# Nanobody replacements against a DUF1902 domain

An isoleucine in a loop, flanked by a glutamate and a proline, marks this site on a DUF1902 domain-containing protein from Pseudonocardiaceae. Around it, hydrophobic side chains lie close to acidic ones. All structures and binding effects here were computed, and none was measured.

Target: MNSTIAIMLQFDWGTGPFWVSVDGEIPYDCCPDEINEVVPLSDELIDAVAEWDERMQRTYNDDVPQDSGIQDPEEEARWKDEGRELARRLKAEVGADVRVEYAPLGGAVEIIEG

Starting nanobody: QVQLQESGGGLVQAGGSLRLSCAASGRLSDRTVMGWFRKAPGKEREFVAAIKLRNGKTYYADSVKGRFAFSRDNAKNTVYLQMNSLKPEDTAVYYCVAVEITTGDGGGITVSKYWGQGTQVTVSS

Predicted complex (target, then binder):
Amino acid sequence: MNSTIAIMLQFDWGTGPFWVSVDGEIPYDCCPDEINEVVPLSDELIDAVAEWDERMQRTYNDDVPQDSGIQDPEEEARWKDEGRELARRLKAEVGADVRVEYAPLGGAVEIIEG
Amino acid sequence: QVQLQESGGGLVQAGGSLRLSCAASGRLSDRTVMGWFRKAPGKEREFVAAIKLRNGKTYYADSVKGRFAFSRDNAKNTVYLQMNSLKPEDTAVYYCVAVEITTGDGGGITVSKYWGQGTQVTVSS
Repeated sequence: MNSTIAIMLQFDWGTGPFWVSVDGEIPYDCCPDEINEVVPLSDELIDAVAEWDERMQRTYNDDVPQDSGIQDPEEEARWKDEGRELARRLKAEVGADVRVEYAPLGGAVEIIEG
Repeated sequence: QVQLQESGGGLVQAGGSLRLSCAASGRLSDRTVMGWFRKAPGKEREFVAAIKLRNGKTYYADSVKGRFAFSRDNAKNTVYLQMNSLKPEDTAVYYCVAVEITTGDGGGITVSKYWGQGTQVTVSS
């Protein structure tokens, strides 16, 4: 029985950006310093994803949580587009054997074909 | 090679509690994710909970959040699922699973997935 690995690039508060699952089950998040234990990725891609994730993570407002997030809608849209491009780079690096998805904030999960 | 053995199932009244155990024989790396699934008659097998051994972070299906708690005993090769506020809908055979993803020297990816034999949980109304 061959198992299918999926990696979903997803922002969520206080989690790693790489969400791993096996056979569409058993989801868990990985931080940038863990993901190479699951799939070999270039340092350049890992660093880019980490910076993308941190750009949103640092907007969290401990005093007024509802004020968290990128406030400018055009900047937020560019950030979402950057995430989609990072997911395409991720797919290019892992190849055909690993399913890649992108979950844009506030949107539906997208399957990344390459 | 890892073998998993569940225990702790049984019959309990609605509103009651049970604690399931899953003992692993063999070596588990800190890259292992342990999980619980359940299968009820006439339903597909569903995810219940997972624990990441590296840091103990837990993940739950929406249907059990706030009622179930996954934990482990660091000194023993064992994980636990504490099930509280049980409902008849929780009746199922519960299976323990261990998954490890290993990257080889050449970059090849190997998935190791091990299942226990299951333990019956029955919640009477």

Numbering runs sequentially along each chain, without an antibody scheme. That isoleucine, the target's Ile26, lay against the nanobody's Val33, Phe37, Val97 and Val99. CDR2 faced the target's Tyr28, Asp29 and Glu34, while CDR3 covered its Ile5, Val22, Val38 and Val39. Each mutant was made from, and compared with, the working design, meaning the best so far. All replaced residues belong to the nanobody.

## Valine in place of Thr103, isoleucine in place of Val111

This CDR3 mutant outperformed the starting nanobody in silico. Thr103 had hydrogen-bonded to the backbone of the target's Val38 and touched Pro40; valine lost the bond and rested against Glu37 and Val38. Ile111 added the target's Thr4 to existing contacts with Ser3 and Ile5. Better nonpolar packing may have paid for the lost bond, though neither replacement was tested alone. Both entered the working design.

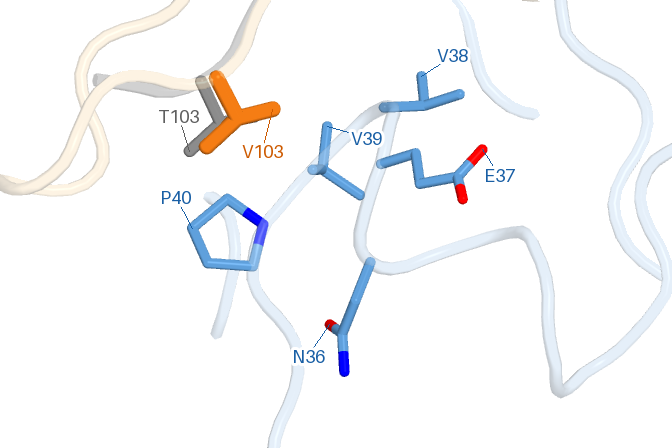
Valine in place of Thr103 near the target's Glu37, Val38 and Pro40, with the old side chain gray, the new one orange and target residues blue. Only one of the repeated predictions is pictured each time, with dashes for its possible hydrogen bonds; a bond that most other predictions lack is treated as absent in the text.

## Isoleucine in place of Tyr59, serine in place of Ile101

The predicted loss was large, and the mutant could not be placed reliably. Tyr59 in CDR2 had lain against the target's Trp19 and Tyr28 and hydrogen-bonded to Asp29, including its backbone. Ile101 in CDR3 had met the target's Ile5, Val22 and Val38. Isoleucine lacks tyrosine's ring and hydroxyl, and serine is small and polar, so either could have been costly.

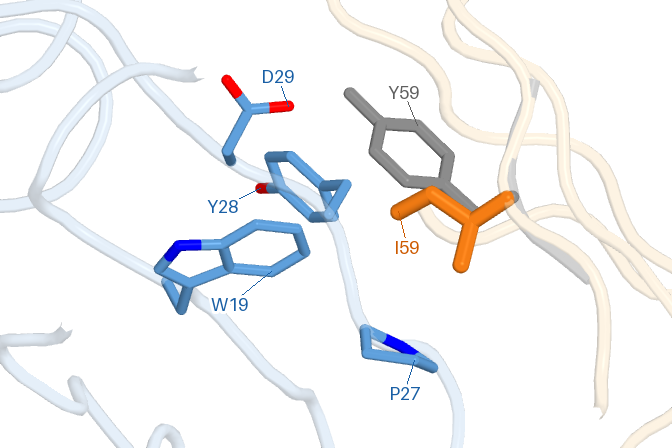
Isoleucine in place of Tyr59, overlaid on the earlier pose near the target's Trp19, Tyr28 and Asp29.

## Methionine in place of Ile109, valine in place of Ile111

Predicted affinity hardly moved, and the working design stayed. The longer methionine kept this CDR3 position's contacts with the target's Ile5 and Val39 and also reached Pro40 and Val98, while Val111 gave up Thr4. The effects may have cancelled, or both been small.

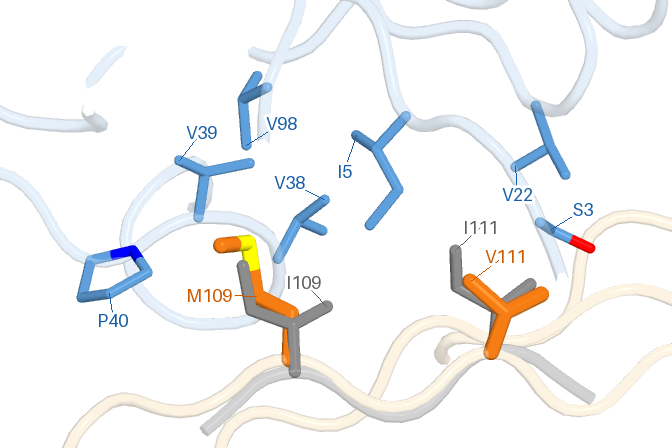
Methionine in place of Ile109 and valine in place of Ile111, near the target's Ile5, Val39, Pro40 and Val98.

## Isoleucine in place of Val99, threonine in place of Val103, leucine in place of Ile109, leucine in place of Lys113

The mutant was predicted to bind far more weakly, with no dependable pose. Lys113, late in CDR3, had formed salt bridges with the target's Asp23 and Glu25, which leucine cannot do. That was the most drastic chemical change, but the accompanying replacements prevent assigning blame.

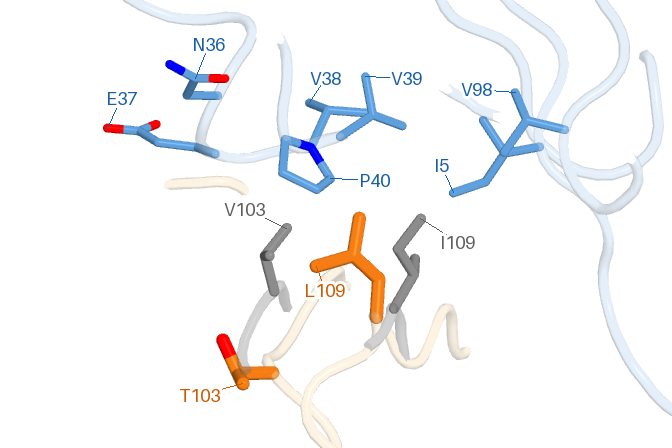
Leucine in place of Ile109 and threonine in place of Val103, overlaid on the earlier pose near the target's Ile5, Val38 and Val39.

## Serine in place of Asp30, alanine in place of Asp105, aspartate in place of Gly106, valine in place of Ile111

Predicted affinity fell sharply, and the pose became uncertain. Asp30 in CDR1 and Asp105 and Gly106 in CDR3 had no steady hold on the target, and Val111 had been tolerated before. The contacts do not explain this result; altered loop shape is one possibility.

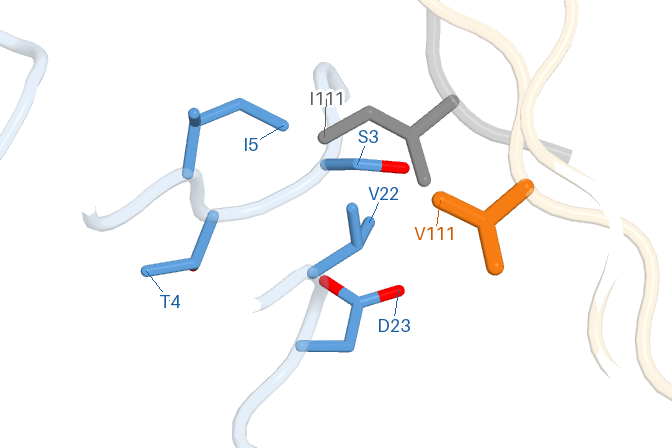
Valine in place of Ile111, near the target's Ser3, Thr4 and Ile5.

## Tyrosine in place of Arg54, threonine in place of Ile109

The modelled interaction got weaker. Arg54 in CDR2 had formed a salt bridge with Glu37 on the target's helix, whereas tyrosine leaned on Glu34 and hydrogen-bonded to it. Thr109 kept the target's Ile5 and bonded to the Val38 backbone but lost Val39. The new hydrogen bonds apparently did not repay the lost charge pairing and hydrophobic contact.

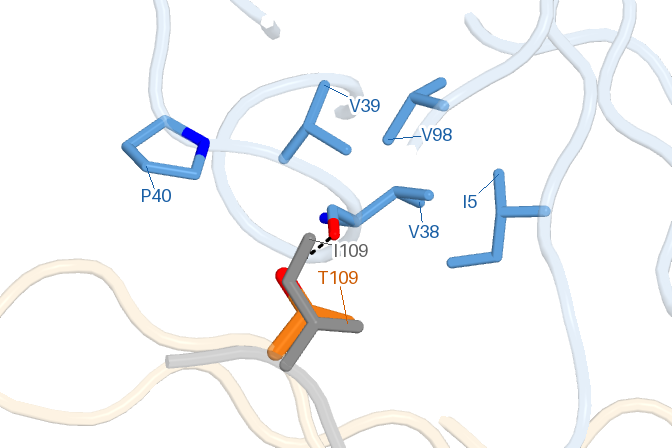
Threonine in place of Ile109, near the target's Ile5, Val38 and Val39.

## Histidine in place of Arg54, histidine in place of Tyr59, valine in place of Ile101, isoleucine in place of Val103

This mutant underperformed badly in silico and had no convincing pose. Histidine is mostly neutral, a poor substitute for arginine beside the target's Glu37, and may not reach Asp29 as tyrosine did. Val101 also offered less bulk to the hydrophobic patch. These effects could not be separated.

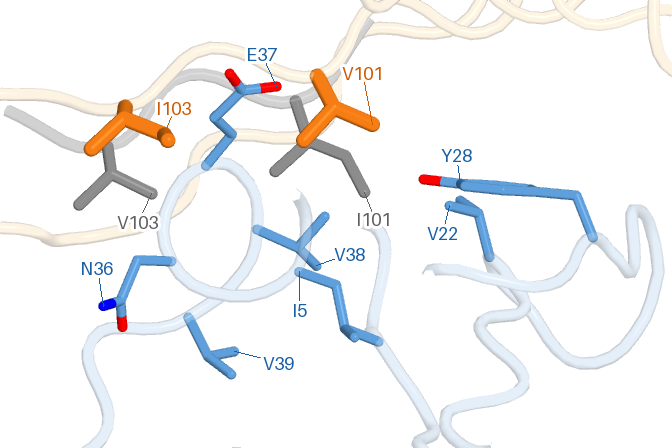
Valine in place of Ile101 and isoleucine in place of Val103, overlaid on the earlier pose near the target's Ile5, Val22 and Val38.

## Aspartate in place of Asn55, aspartate in place of Gly106, serine in place of Gly108, valine in place of Ile111

The modelled interaction was essentially unchanged, so nothing was kept. Asp55 in CDR2 brought a like charge near the target's Glu34, Asp106 and Ser108 made no lasting contact, and Val111 lost Thr4. Elsewhere, the nanobody's Arg54 gained packing against Glu34 and its Ile109 against Pro40. Tolerance of Asp106 and Val111 here cast suspicion on the earlier removal of Asp30 or Asp105.

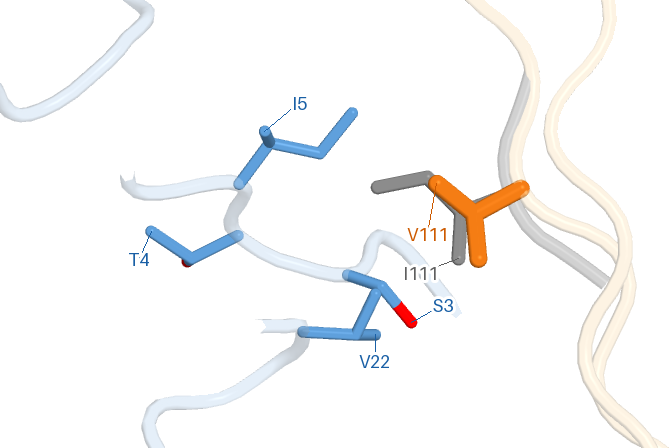
Valine in place of Ile111, near the target's Ser3, Ile5 and Val22.

## Lysine in place of Arg31, aspartate in place of Asn55, isoleucine in place of Val99, leucine in place of Ile109

The result was a predicted loss. Lys31 in CDR1 rested on the target's Glu37, which arginine had only grazed, while the nanobody's Val103 lost that contact. Asp55 again sat near the target's Glu34, against which Arg54 now packed. Ile99 and Leu109 kept their predecessors' partners, so the contacts offered no clear cause.

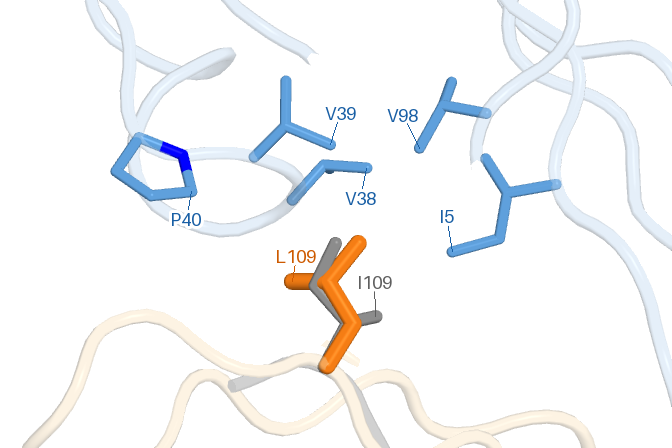
Leucine in place of Ile109, near the target's Ile5 and Val39.

## Serine in place of Arg54, phenylalanine in place of Tyr59, valine in place of Ile109, alanine in place of Ile111

Predicted affinity decreased greatly, leaving no trustworthy pose. Serine could not pair with the target's Glu37, phenylalanine lacked a hydroxyl for Asp29, and both CDR3 side chains shrank beside the target's Ile5. Several small deficits may have added up.

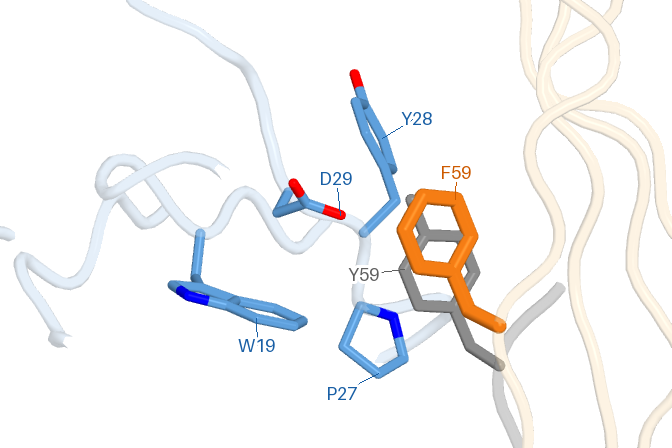
Phenylalanine in place of Tyr59, near the target's Trp19, Tyr28 and Asp29.

## Alanine in place of Ile109, glycine in place of Lys113

The modelled interaction became much weaker, and the pose was unresolved. Alanine removed most of the side chain covering the target's Ile5 and Val39. Glycine removed the charge facing Asp23 and Glu25 and may have loosened CDR3. As before, losing Lys113 accompanied a large drop.

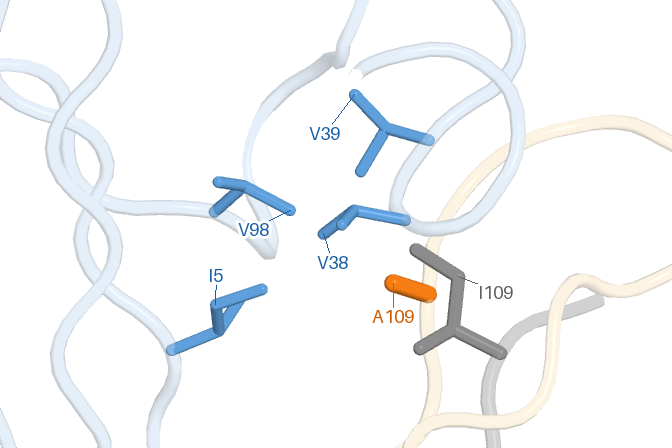
Alanine in place of Ile109, near the target's Ile5 and Val39.

## Serine in place of Asn55, leucine in place of Ile111

These conservative replacements gave a large predicted loss and no reliable pose. Asn55 had made no steady contact, while Ile111 had lain along the target's Ser3, Thr4 and Ile5. Leucine lacks the β-branching of valine and isoleucine, which might matter here, but an effect of serine on CDR2 remains possible.

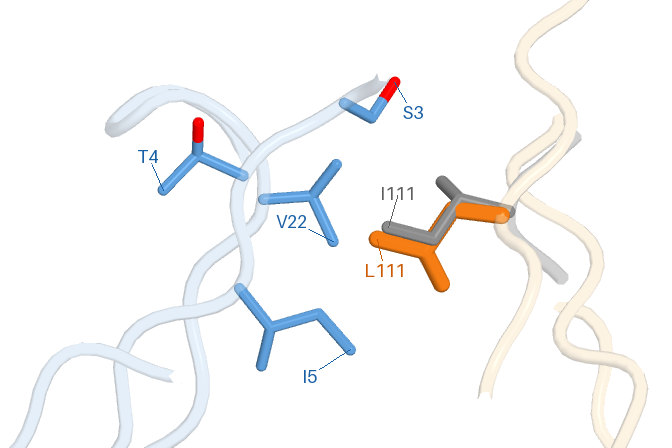
Leucine in place of Ile111, near the target's Ser3, Thr4 and Ile5.

## Threonine in place of Arg31, glycine in place of Ala50, methionine in place of Ile109, valine in place of Ile111

This mutant was predicted to bind more tightly and became the working design. Thr31 settled against the target's Val38, while Gly50 in CDR2 only brushed Ile26. Met109 again extended to the target's Pro40 and Val98, and Val111 exchanged Thr4 for Val22. The nanobody's Phe47 lost its contact with Pro27, and its Val103 that with Glu37. Since the CDR3 pair alone had been neutral, the gain probably required Thr31, Gly50 or both, perhaps because smaller side chains let the nanobody seat differently.

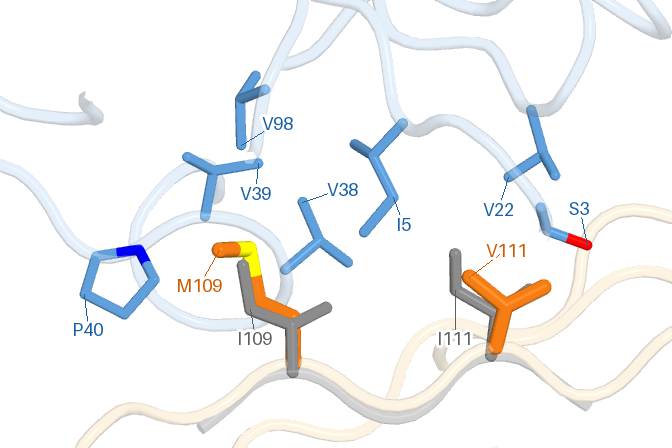
Methionine in place of Ile109 and valine in place of Ile111, near the target's Ile5, Val22, Pro40 and Val98.

## Leucine in place of Val33, alanine in place of Lys57

Predicted affinity dropped steeply, and the placement was uncertain. Val33 in CDR1 had fitted against the target's Ile26 and Tyr28, where leucine may be too long. Alanine also removed the salt bridge from Lys57 in CDR2 to the target's Asp29. Either could account for the drop.

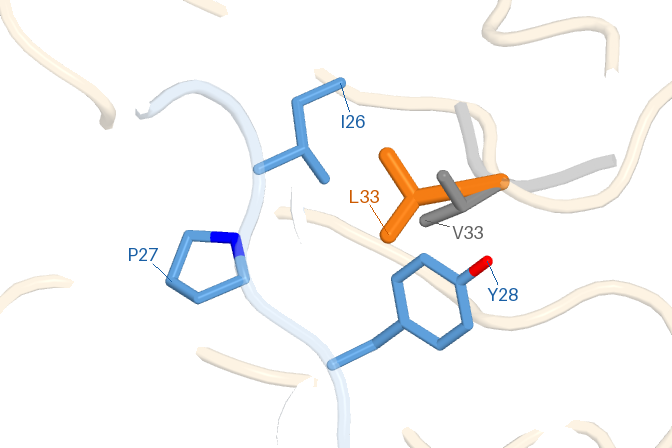
Leucine in place of Val33, overlaid on the earlier pose near the target's Ile26 and Tyr28.

## Aspartate in place of Asn55, isoleucine in place of Val99

Predicted affinity increased, and both replacements were carried forward. In the working design, Val99 in CDR3 had touched only the target's Val22; isoleucine reached Ile26 too. That packing is a plausible cause, since Asp55 placed a like charge near Glu34, though neither was isolated. Both had appeared in a weaker mutant, so their surroundings seemed to matter.

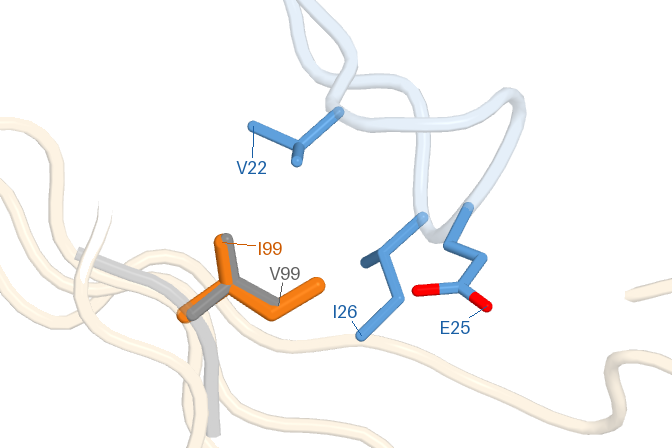
Isoleucine in place of Val99, near the target's Val22 and Ile26.

## Lysine in place of Arg54, tyrosine in place of Ile101

The mutant underperformed the working design by a wide margin in silico. Lys54 still touched the target's Glu34 but moved its salt bridge to Glu37. Tyr101 kept Val38 and traded Ile5 and Val22 for Val20 and Tyr28, while the nanobody's Val111 lost Ser3. The ring may have been too bulky for the space isoleucine filled, although lysine could share the blame.

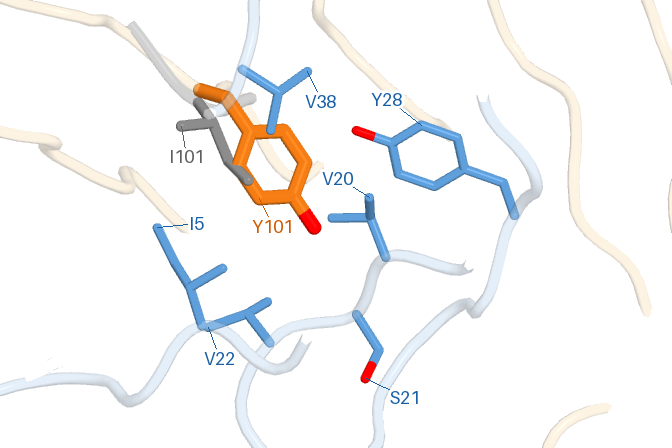
Tyrosine in place of Ile101, near the target's Ile5, Val20, Val22, Tyr28 and Val38.

## The resulting design

The best design differed from the start by Thr31, Gly50, Asp55, Ile99, Val103 and Met109. It was predicted to bind far more tightly, with a confidently modelled interface.

Final nanobody: QVQLQESGGGLVQAGGSLRLSCAASGRLSDTTVMGWFRKAPGKEREFVAGIKLRDGKTYYADSVKGRFAFSRDNAKNTVYLQMNSLKPEDTAVYYCVAIEITVGDGGGMTVSKYWGQGTQVTVSS

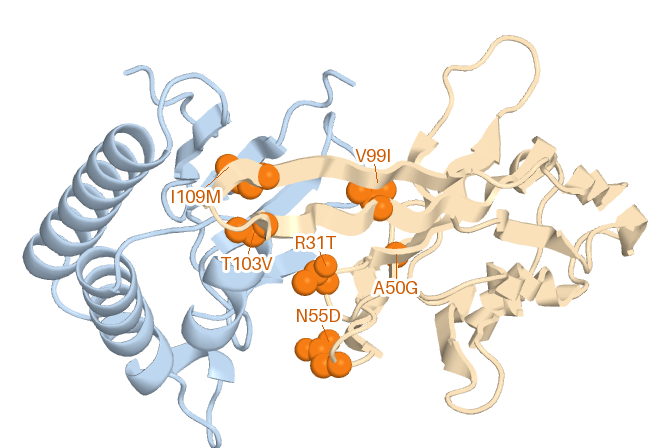
The final complex, with the target pale blue, the nanobody pale orange and side chains that differ from the start as orange spheres.

## What this target wants from a binder

The predictions favored aliphatic side chains on the hydrophobic patch: the nanobody's Ile99 against the target's Val22 and Ile26, Ile101 against Ile5, Val22 and Val38, and Val103 against Val38 and Pro40. Methionine or isoleucine suited position 109, and valine or isoleucine position 111. The nanobody's Val33, Phe37, Phe47 and Val97 enclosed Ile26, and small residues at 31 and 50 were favored as a pair.

Around that patch, the predictions favored positive charge: the nanobody's Lys52 and Arg54 at the target's Glu34, Lys57 at Asp29, Lys113 at Asp23 and Glu25, and framework Arg45 at Glu25. Tyr59 supplied both a ring for Trp19 and Tyr28 and hydrogen bonds to Asp29.

The predictions argued against replacing Arg54, Lys57, Tyr59, Ile101 or Lys113, enlarging Val33, shrinking position 109, or using leucine at 109 or 111. Even loop residues without steady contacts deserved caution. Because every mutant combined replacements, each preference remains an inference.